The target is a STAS domain-containing protein from an unclassified Sphingomonas: MNRNRFGVINLSPLSPDLGTDGGYMATEIRTAEAVTIQSVADLHAELSDGLAAGADIVIDASPIRAADLSFVQLVTAARIEAERRGTALTLAQPANAVLTALLDRAGFTAQPDPASAHFWFHGECPR

The starting binder is a nanobody of 122 residues: QVQLVESGGGLVQAGGSLRLSCAASGSSISNYVMGWYRQAPGKQRELVAVILRNGRTGYADSVEGRSTISSDNAKNTVYLQLSSLKPEDTAVYYCNAAVLDLSSGFEYQAYWGQGTQVTVSS

Computed backbone of the complex, before any changes:
């Protein structure tokens, strides 16, 4: 079930008087089987909206059978924005075999920082 | 820019229902993630419900099962139906329109209405 968390400051005359971080919701986004430069637009839109809503986001990438760097770049951009907004962005499951191979080819497994290892693998990088 | 005006608040007895409306002008609600927030005295503003641009909705735990957010693009209006109201639902309710574009340098914009008071008596 979709739940979203949100904290927003705007130009409204309402004072941001108690650190108006909003309520807490989480949303789960299930990827397509192929997330490549030709097919990433839907995931891009869903991540953008979840971040705009201030939701914690859980990505279910287990369906992925084909991916390229556009997926990794999009997720990295979303992680940066989630951190800036103070919301969580996580994977439902550690990267599957397809994603692990992609991340390895992209150099993500050669001494990744602890936060990236936790994000992608829920622990230590498998290599 | 979008301007948002909430209406439909008031005094209601516990167990009752209310429908809040958020009329938008200046831009279409279809361009935004639309949400309802509330702030009780002495508490932080909290998200109540949200409707994403693709129509997916989300609800805070405190109102799940007792609330429905919906939109009417033709009337440029977002609604929050609250039922089985409790005294703890007493708050000022705010409408919000937000947009974030990951592809244009993470530009985030949010707009708020002035709020409508909901008071639930026991």
């Amino acid at each position: 079930m979709n739940r979203n968390r949100f904290g927003v400051i705007n130009l409204s005359p309402l004072s941001p008087d108690l650190g108006t971080d909003g309520g807490y919701m989480a949303t789960e986004i299930r990827t397509a089987e192929a997330v490549t430069i030709q097919s990433v637009a839907d995931l891009h839109a869903e991540l953008s909206d979840g971040l705009a809503a201030g939701a914690d986001i859980v990505i279910d990438a287990s369906p992925i059978r084909a991916a390229d760097l556009s997926f990794v770049q999009l997720v990295t951009a979303a992680r940066i924005e989630a951190e800036r907004r103070g919301t969580a962005l996580t994977l439902a499951q550690p990267a599957n075999a397809v994603l692990t191979a992609l991340l390895d080819r992209a150099g993500f497994t050669a001494q990744p920082d602890p936060a990236s290892a936790h994000f992608w693998f829920h622990g230590e990088c498998p290599r | 820019q979008v301007q948002l005006v909430e209406s439909g608040g008031g005094l209601v007895q516990a167990g009752g229902s209310l429908r809040l409306s958020c009329a938008a002008s200046g831009s279409s609600i279809s361009n935004y993630v639309m949400g309802w927030y509330r702030q009780a005295p002495g508490k932080q503003r909290e998200l109540v419900a949200v409707i994403l641009r693709n129509g997916r909705t989300g609800y805070a735990d405190s109102v799940e099962g007792r609330s429905t957010i919906s939109s009417d693009n033709a009337k440029n209006t977002v609604y929050l139906q609250l039922s089985s109201l409790k005294p703890e639902d007493t708050a000022v309710y705010y409408c919000n329109a937000a947009v974030l574009d990951l592809s244009s340098g993470f530009e985030y914009q949010a707009y708020w209405g002035q709020g409508t008071q909901v008071t639930v008596s026991s």

The site spans two target helices, one running through His44 to Ala53 and the other through Leu74 to Arg85, together with a strand from Met25 to Glu28. At the outset, the nanobody's CDR3 loop lies against both helices, while CDR2 reaches the first helix and the strand. Residues are numbered sequentially along each chain, without an antibody numbering scheme. All structures and binding effects come from computer modelling and scoring, and none is measured. Each variant is compared with the parent sequence, meaning the best design up to that point.

The first variant, D101N, removes the charge from a CDR3 aspartate that only grazes target His44. The substitution is predicted to be harmless, but brings no gain and is not retained. Asn101 has no lasting contact with the target, and in a shifted pose binder Leu52 reaches target Met25. The charge at this peripheral position probably matters little.

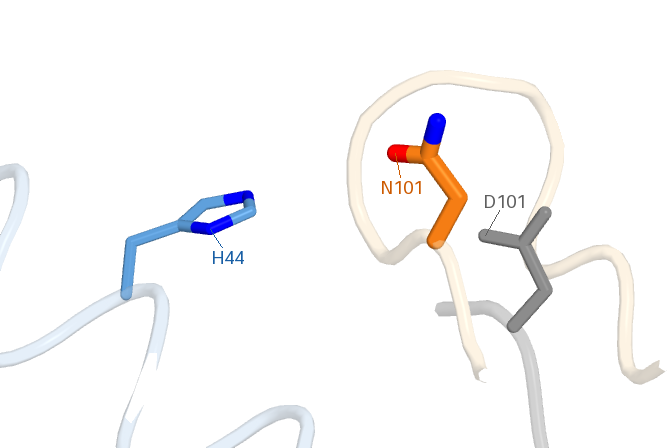
D101N beside target His44, with the old side chain in gray, the new one in orange and target residues in blue. Only one of the repeated predictions is pictured each time, with dashes for its possible hydrogen bonds; only those that persist from model to model count as bonds in the text.

V50I and L100R are made together. In the parent, Val50 of CDR2 rests on target Met25, and Leu100 of CDR3 lies against target Leu51, Ala52 and Glu81. The predicted effect is strongly negative, and the model cannot place the variant with confidence. A long, charged arginine may be ill suited to the largely nonpolar patch that leucine covers, although the added bulk of Ile50 could also be responsible.

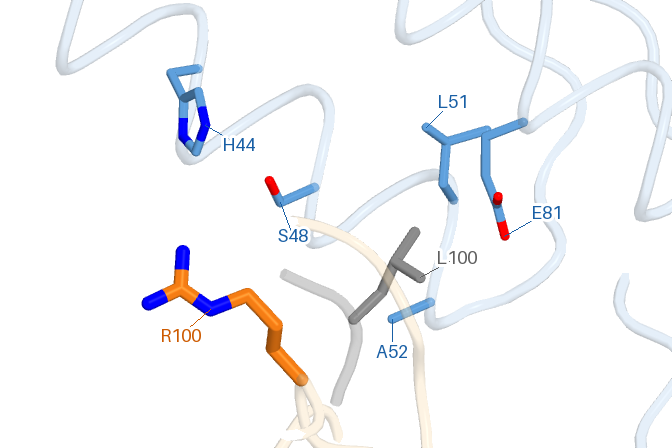
L100R, laid onto the parent's pose, with target Ser48, Leu51, Ala52 and Glu81.

The pair V33I and R53N alters two residues that meet target Asp49. Val33 of CDR1 sits against it and target Ala53, while Arg53 of CDR2 holds it through packing, a salt bridge and a backbone hydrogen bond. This variant scores far below the parent and has no reliable pose. Asparagine cannot replace the charge of arginine, which is a plausible cause, but isoleucine may also crowd position 33.

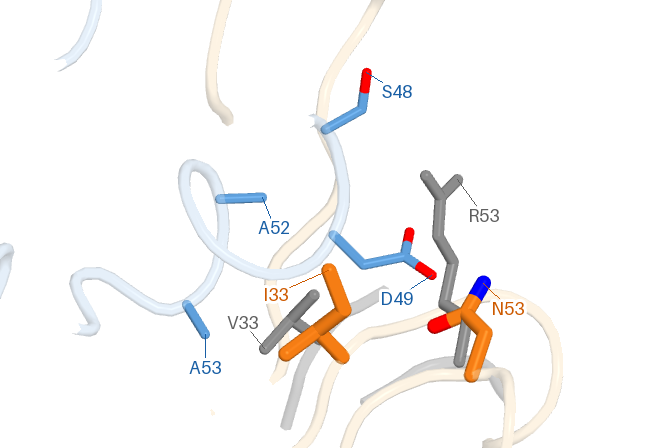
V33I and R53N near target Asp49, Ala52 and Ala53.

L102F enlarges a CDR3 leucine that lies between the helices, touching target Leu47, Ser48, Leu51 and Glu81. The score is essentially unchanged, and leucine stays. The ring keeps those partners and extends to target His44, Leu74, Ala77 and Ala78. The pose also shifts, so that binder Gln44 meets target Gly19 and binder Leu47 leaves target Met25. The groove seems to have room for a larger hydrophobic group, but changes elsewhere may offset the extra packing.

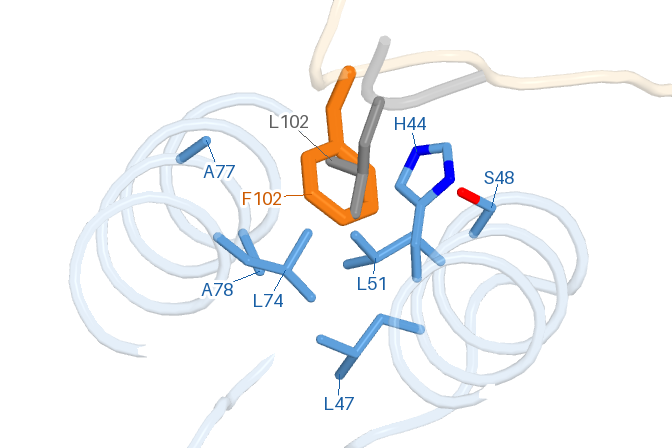
L102F among target His44, Leu47, Leu51, Leu74 and Ala78.

V33F, made alone, puts an aromatic ring in place of the valine that contacts target Asp49 and Ala53. It is predicted to be very harmful, and no dependable pose emerges. Valine probably fills a tight space against the helix, where a ring would hold the two surfaces apart. Such crowding could also have contributed in the earlier variant containing isoleucine.

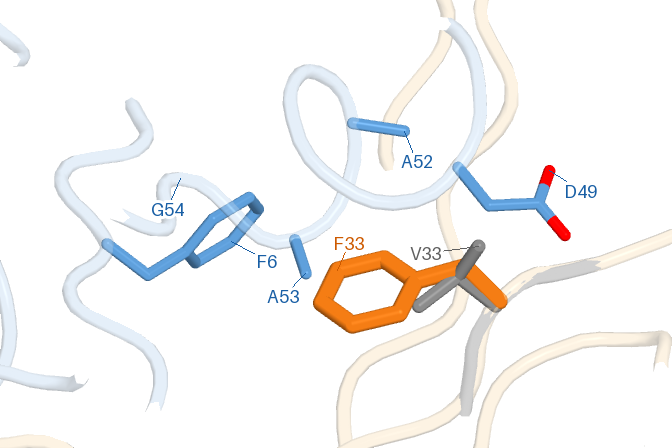
V33F, superimposed on the parent's pose, with target Phe6, Asp49 and Ala53.

Two CDR2 residues change in L52I with N54R. Binder Leu52 packs against target Asp49, and Asn54 makes only glancing contact with target Glu46 and Asp49. The variant is inferior by the score. Ile52 still meets Asp49, while Arg54 forms a salt bridge with target Asp42 and lies along target Glu46 in a shifted pose. These contacts look favorable and do not explain the decline, but they show that an added salt bridge is no guarantee of a better score.

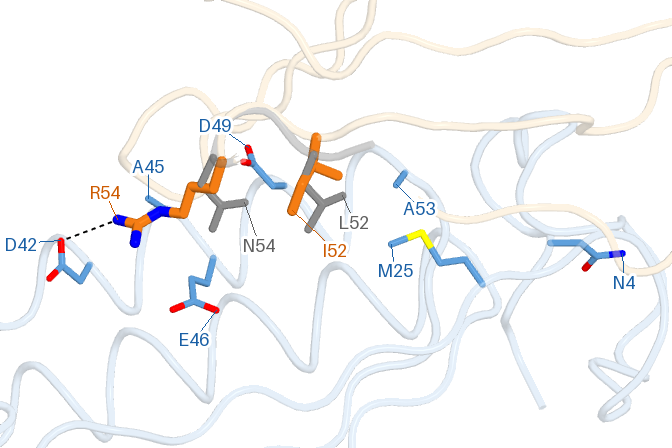
L52I and N54R with target Asp42, Glu46 and Asp49.

Y111H replaces a CDR3 tyrosine that has no persistent contact with the target. The predicted effect is neutral, and the parent stands. Although the pose moves, histidine finds no steady partner either, so the position appears to lie outside the working interface.

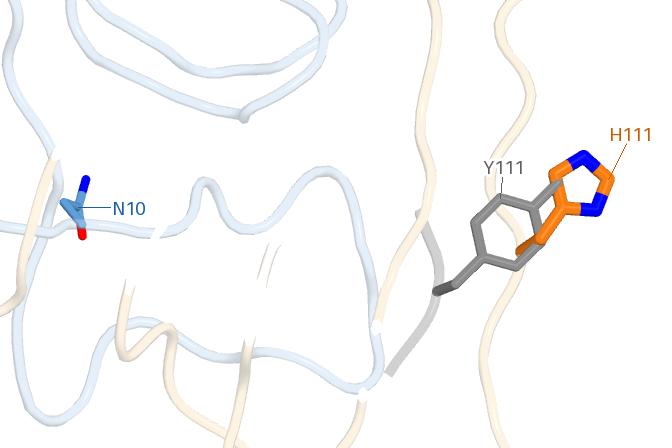
Y111H shown with target Asn10.

S103T adds a methyl group to a CDR3 serine that brushes target His44. This variant scores level with the parent and is not carried forward. Thr103 now packs against His44, with some shift of the pose, but a small contact at the rim probably buries too little surface to matter.

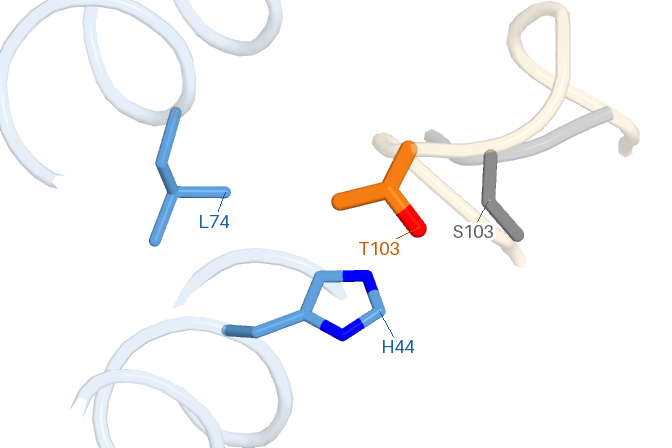
S103T near target His44 and Leu74.

R56Y exchanges a CDR2 arginine that hydrogen bonds to target Thr27 and the backbone of target Glu28, and forms a salt bridge with target Glu46. The predicted effect is negative, and the variant's position on the target becomes uncertain. Arginine offers several hydrogen bond donors and a positive charge on a flexible chain. Tyrosine, with one hydroxyl on a rigid ring, is unlikely to reproduce that network.

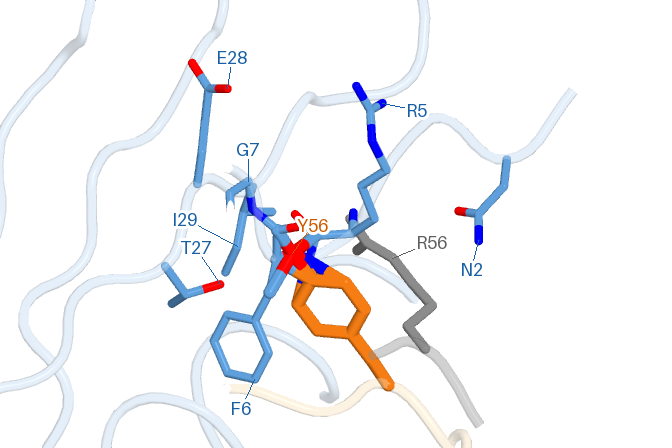
R56Y with target Phe6, Thr27, Glu28 and Ile29.

Y59D puts a short acidic side chain in place of a CDR2 tyrosine that barely reaches target Asn2 and Met25. The variant is superior by the score and becomes the parent sequence. Asp59 forms a salt bridge with target Arg5, and as the pose adjusts, binder Val33 gains contact with target Ala52. Trading a poorly engaged ring for a charge pair is a likely source of the gain, though the repositioning may contribute as well.

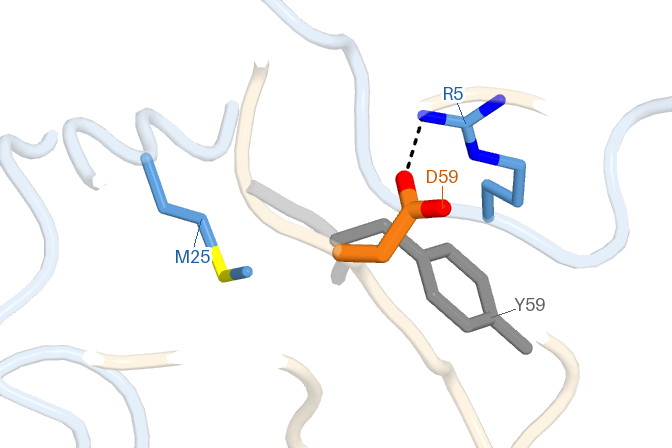
Y59D with target Arg5 and Met25, the previous binder overlaid on the new pose.

On this background, L100R is combined with F106H. Binder Leu100 now touches target Arg85 as well as Leu51, Ala52 and Glu81, and Phe106 of CDR3 lies on target Ala77 and Glu81. The pair is predicted to be severely harmful, leaving no trustworthy pose. Arg100 would lose the leucine's nonpolar fit and bring a positive charge near Arg85. Its presence in a second poor variant makes it suspect, but the role of His106 cannot be separated.

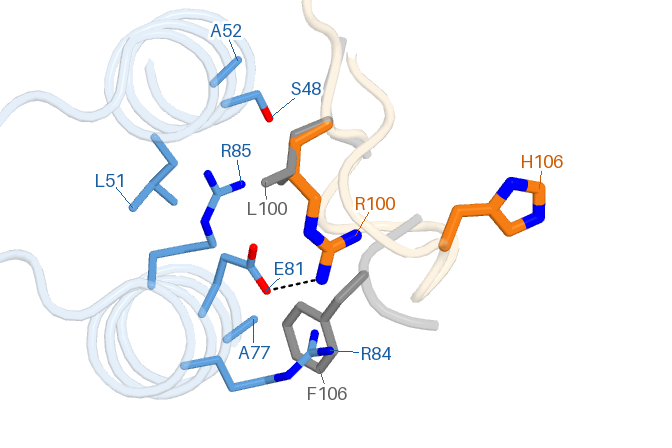
L100R and F106H with target Leu51, Ala52, Ala77, Glu81 and Arg85.

N54E with F106W changes the asparagine at the edge of target Glu46 and Asp49, along with the phenylalanine over target Ala77 and Glu81. The variant scores far below the parent, and the model settles on no convincing arrangement. Glu54 would approach two acidic groups and may be repelled, while tryptophan may be too bulky against the second helix. Either could account for the result.

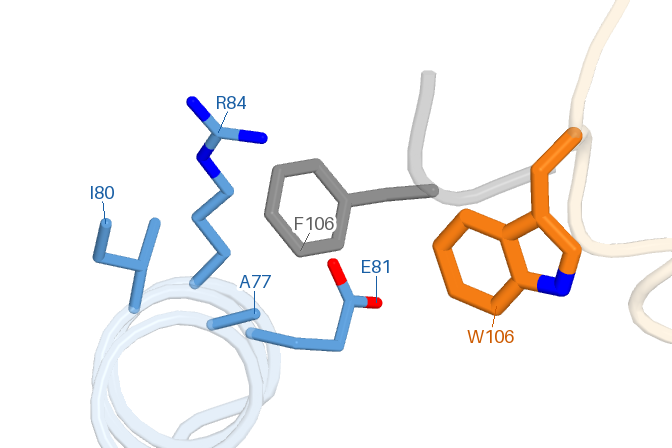
F106W, placed on the parent's pose, with target Ala77, Ile80, Glu81 and Arg84.

L52H and T57L both fall in CDR2. In the current parent, Leu52 contacts target Phe6 and Asp49, and Thr57 makes backbone-to-backbone hydrogen bonds with target Asn4 and Phe6. The predicted effect is negative. His52 keeps only Asp49, Leu57 has no stable contact, and binder Val33 loses target Ala52. The pair seems to loosen the hold on the target's N-terminal segment. Since those hydrogen bonds involve the main chain, any effect of Leu57 on them is presumably indirect.

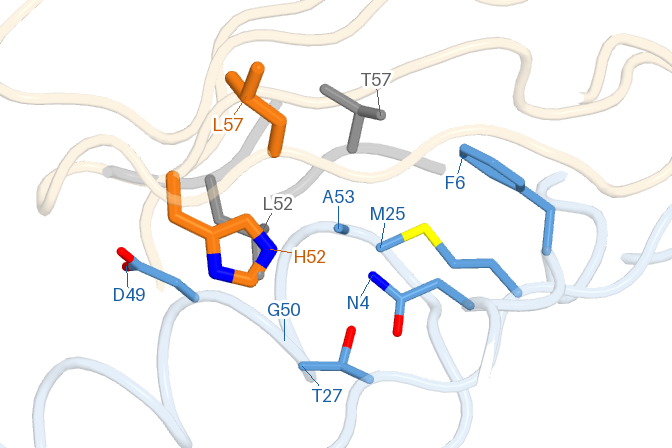
L52H and T57L with target Asn4, Phe6 and Asp49.

L100R with L102H replaces both CDR3 leucines. Leu100 covers target Leu51, Ala52, Glu81 and Arg85, and Leu102 contacts target Leu47, Leu51, Ala78 and Glu81. This variant is markedly inferior by the score. In its altered pose, Arg100 merely skims target His44, Ala45 and Ser48, and His102 has no steady partner. Binder Gly105 and Phe106 move onto target His44, with Phe106 also reaching target Leu47. Meanwhile, binder Leu52 loses its packing on target Asp49, Arg53 its backbone hydrogen bond to that residue, and Val33 its contact with target Ala52. Polar groups appear unable to anchor the loop between the helices as the leucines do.

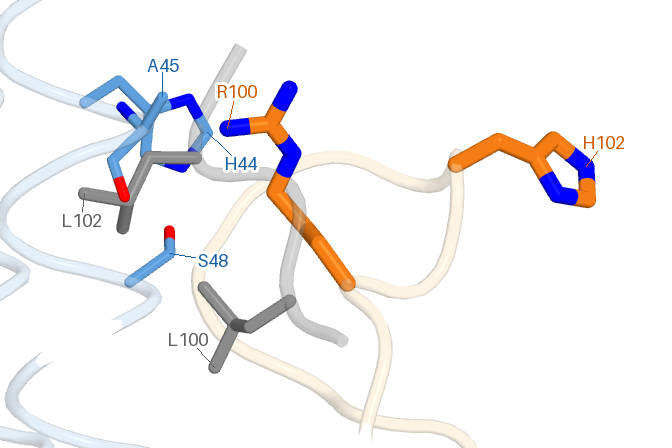
L100R and L102H with target His44, Ala45 and Ser48, the parent overlaid on the variant's pose.

G58L is paired with F106N. Gly58 of CDR2 scarcely touches target Phe6 and Met25, while binder Phe106 rests on target Ala77 and Glu81. The predicted effect is positive, and both substitutions enter the parent sequence. Leu58 packs against target Met25 and Thr27, and Asn106 both packs on and hydrogen bonds to target Glu81, although binder Val33 gives up target Ala52. Leucine plausibly fills space that glycine leaves empty, and an amide suits a carboxylate neighbor. Neither is tested alone, so the credit belongs to the pair.

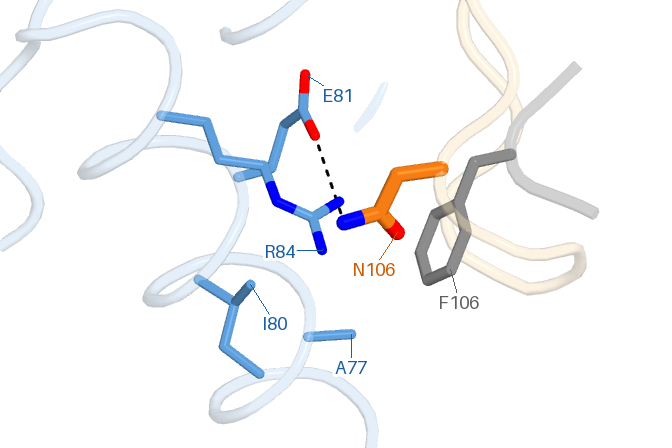
F106N beside target Ala77, Ile80, Glu81 and Arg84.

Y108E makes an acid of the CDR3 tyrosine that lies against target Ala52 and Arg85. It is predicted to be harmless, with no advantage, and tyrosine remains. Glu108 forms a salt bridge with Arg85 but no longer packs on Ala52, so the charge pair may simply compensate for the lost ring.

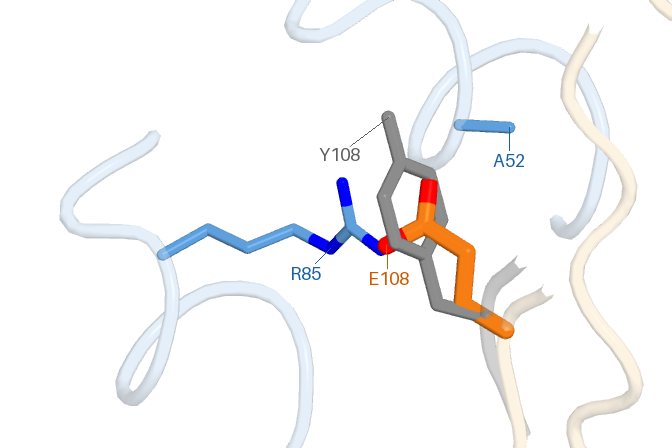
Y108E with target Ala52 and Arg85.

V99K with Y108H changes the same tyrosine and a CDR3 valine that only just meets target Ala52. The variant scores about the same as the parent and is not adopted. Lys99 remains marginal, and His108 hydrogen bonds to target Arg85. Position 108 seems to accept several ways of engaging that arginine.

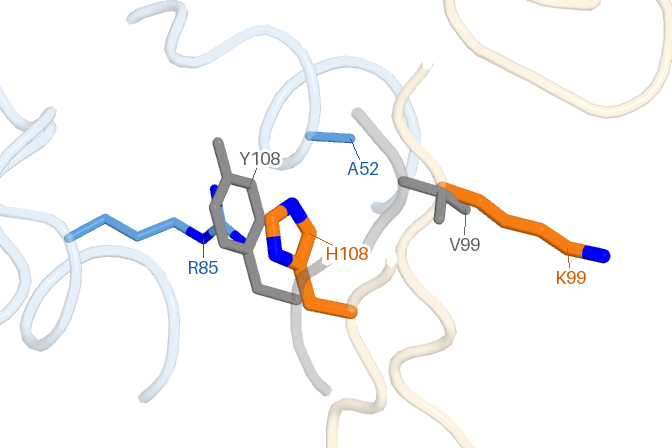
V99K and Y108H near target Ala52 and Arg85.

The best design overall carries G58L, Y59D and F106N: QVQLVESGGGLVQAGGSLRLSCAASGSSISNYVMGWYRQAPGKQRELVAVILRNGRTLDADSVEGRSTISSDNAKNTVYLQLSSLKPEDTAVYYCNAAVLDLSSGNEYQAYWGQGTQVTVSS

It scores far above the starting nanobody, and its predicted interface is moderately confident. Framework residues also take part in this pose: binder Lys43 forms a salt bridge with target Asp21, and binder Gln44, Glu46, Ala60 and Asp61 meet the target loop from Gly19 to Tyr24. The salt bridges from binder Asp59 to target Arg5 and from binder Arg56 to target Glu46 are not among the final contacts, so those pairings are uncertain.

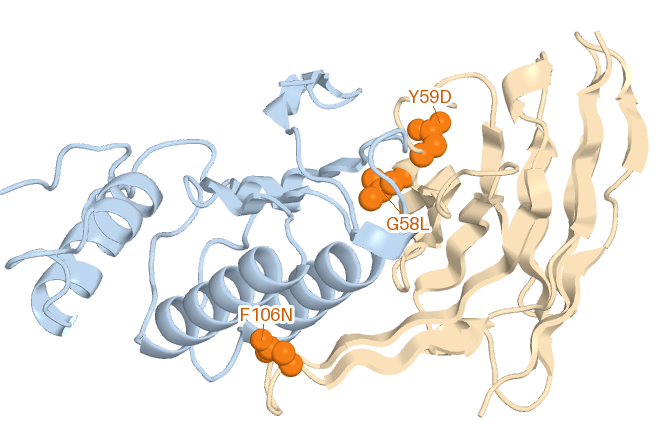
The whole final complex, with the target in pale blue, the binder in pale orange and side chains that differ from the start as orange spheres.

For this target, the predictions favor hydrophobic side chains at binder positions 100 and 102, set between the helices around target Leu51. Leucine serves at both, and phenylalanine is tolerated at 102. Against the first helix, they favor a compact valine at 33, with binder Leu52 and Arg53 engaging target Asp49. Along the strand, they favor the hydrogen bonds of binder Arg56 and nonpolar packing on target Met25 by binder Leu47 and Val50. Aspartate is preferred to tyrosine at 59, and leucine at 58 is favored in combination with asparagine at 106, facing target Glu81. Binder positions 99, 101, 103, 108 and 111 accept the substitutions tried, without predicted benefit.

The clearest things to avoid are phenylalanine at 33 and tyrosine at 56, each predicted to be harmful alone. Evidence from paired substitutions also argues against arginine at 100 and, less firmly, against removing the charge at 53 or placing an acid at 54, close to the target's own acidic residues.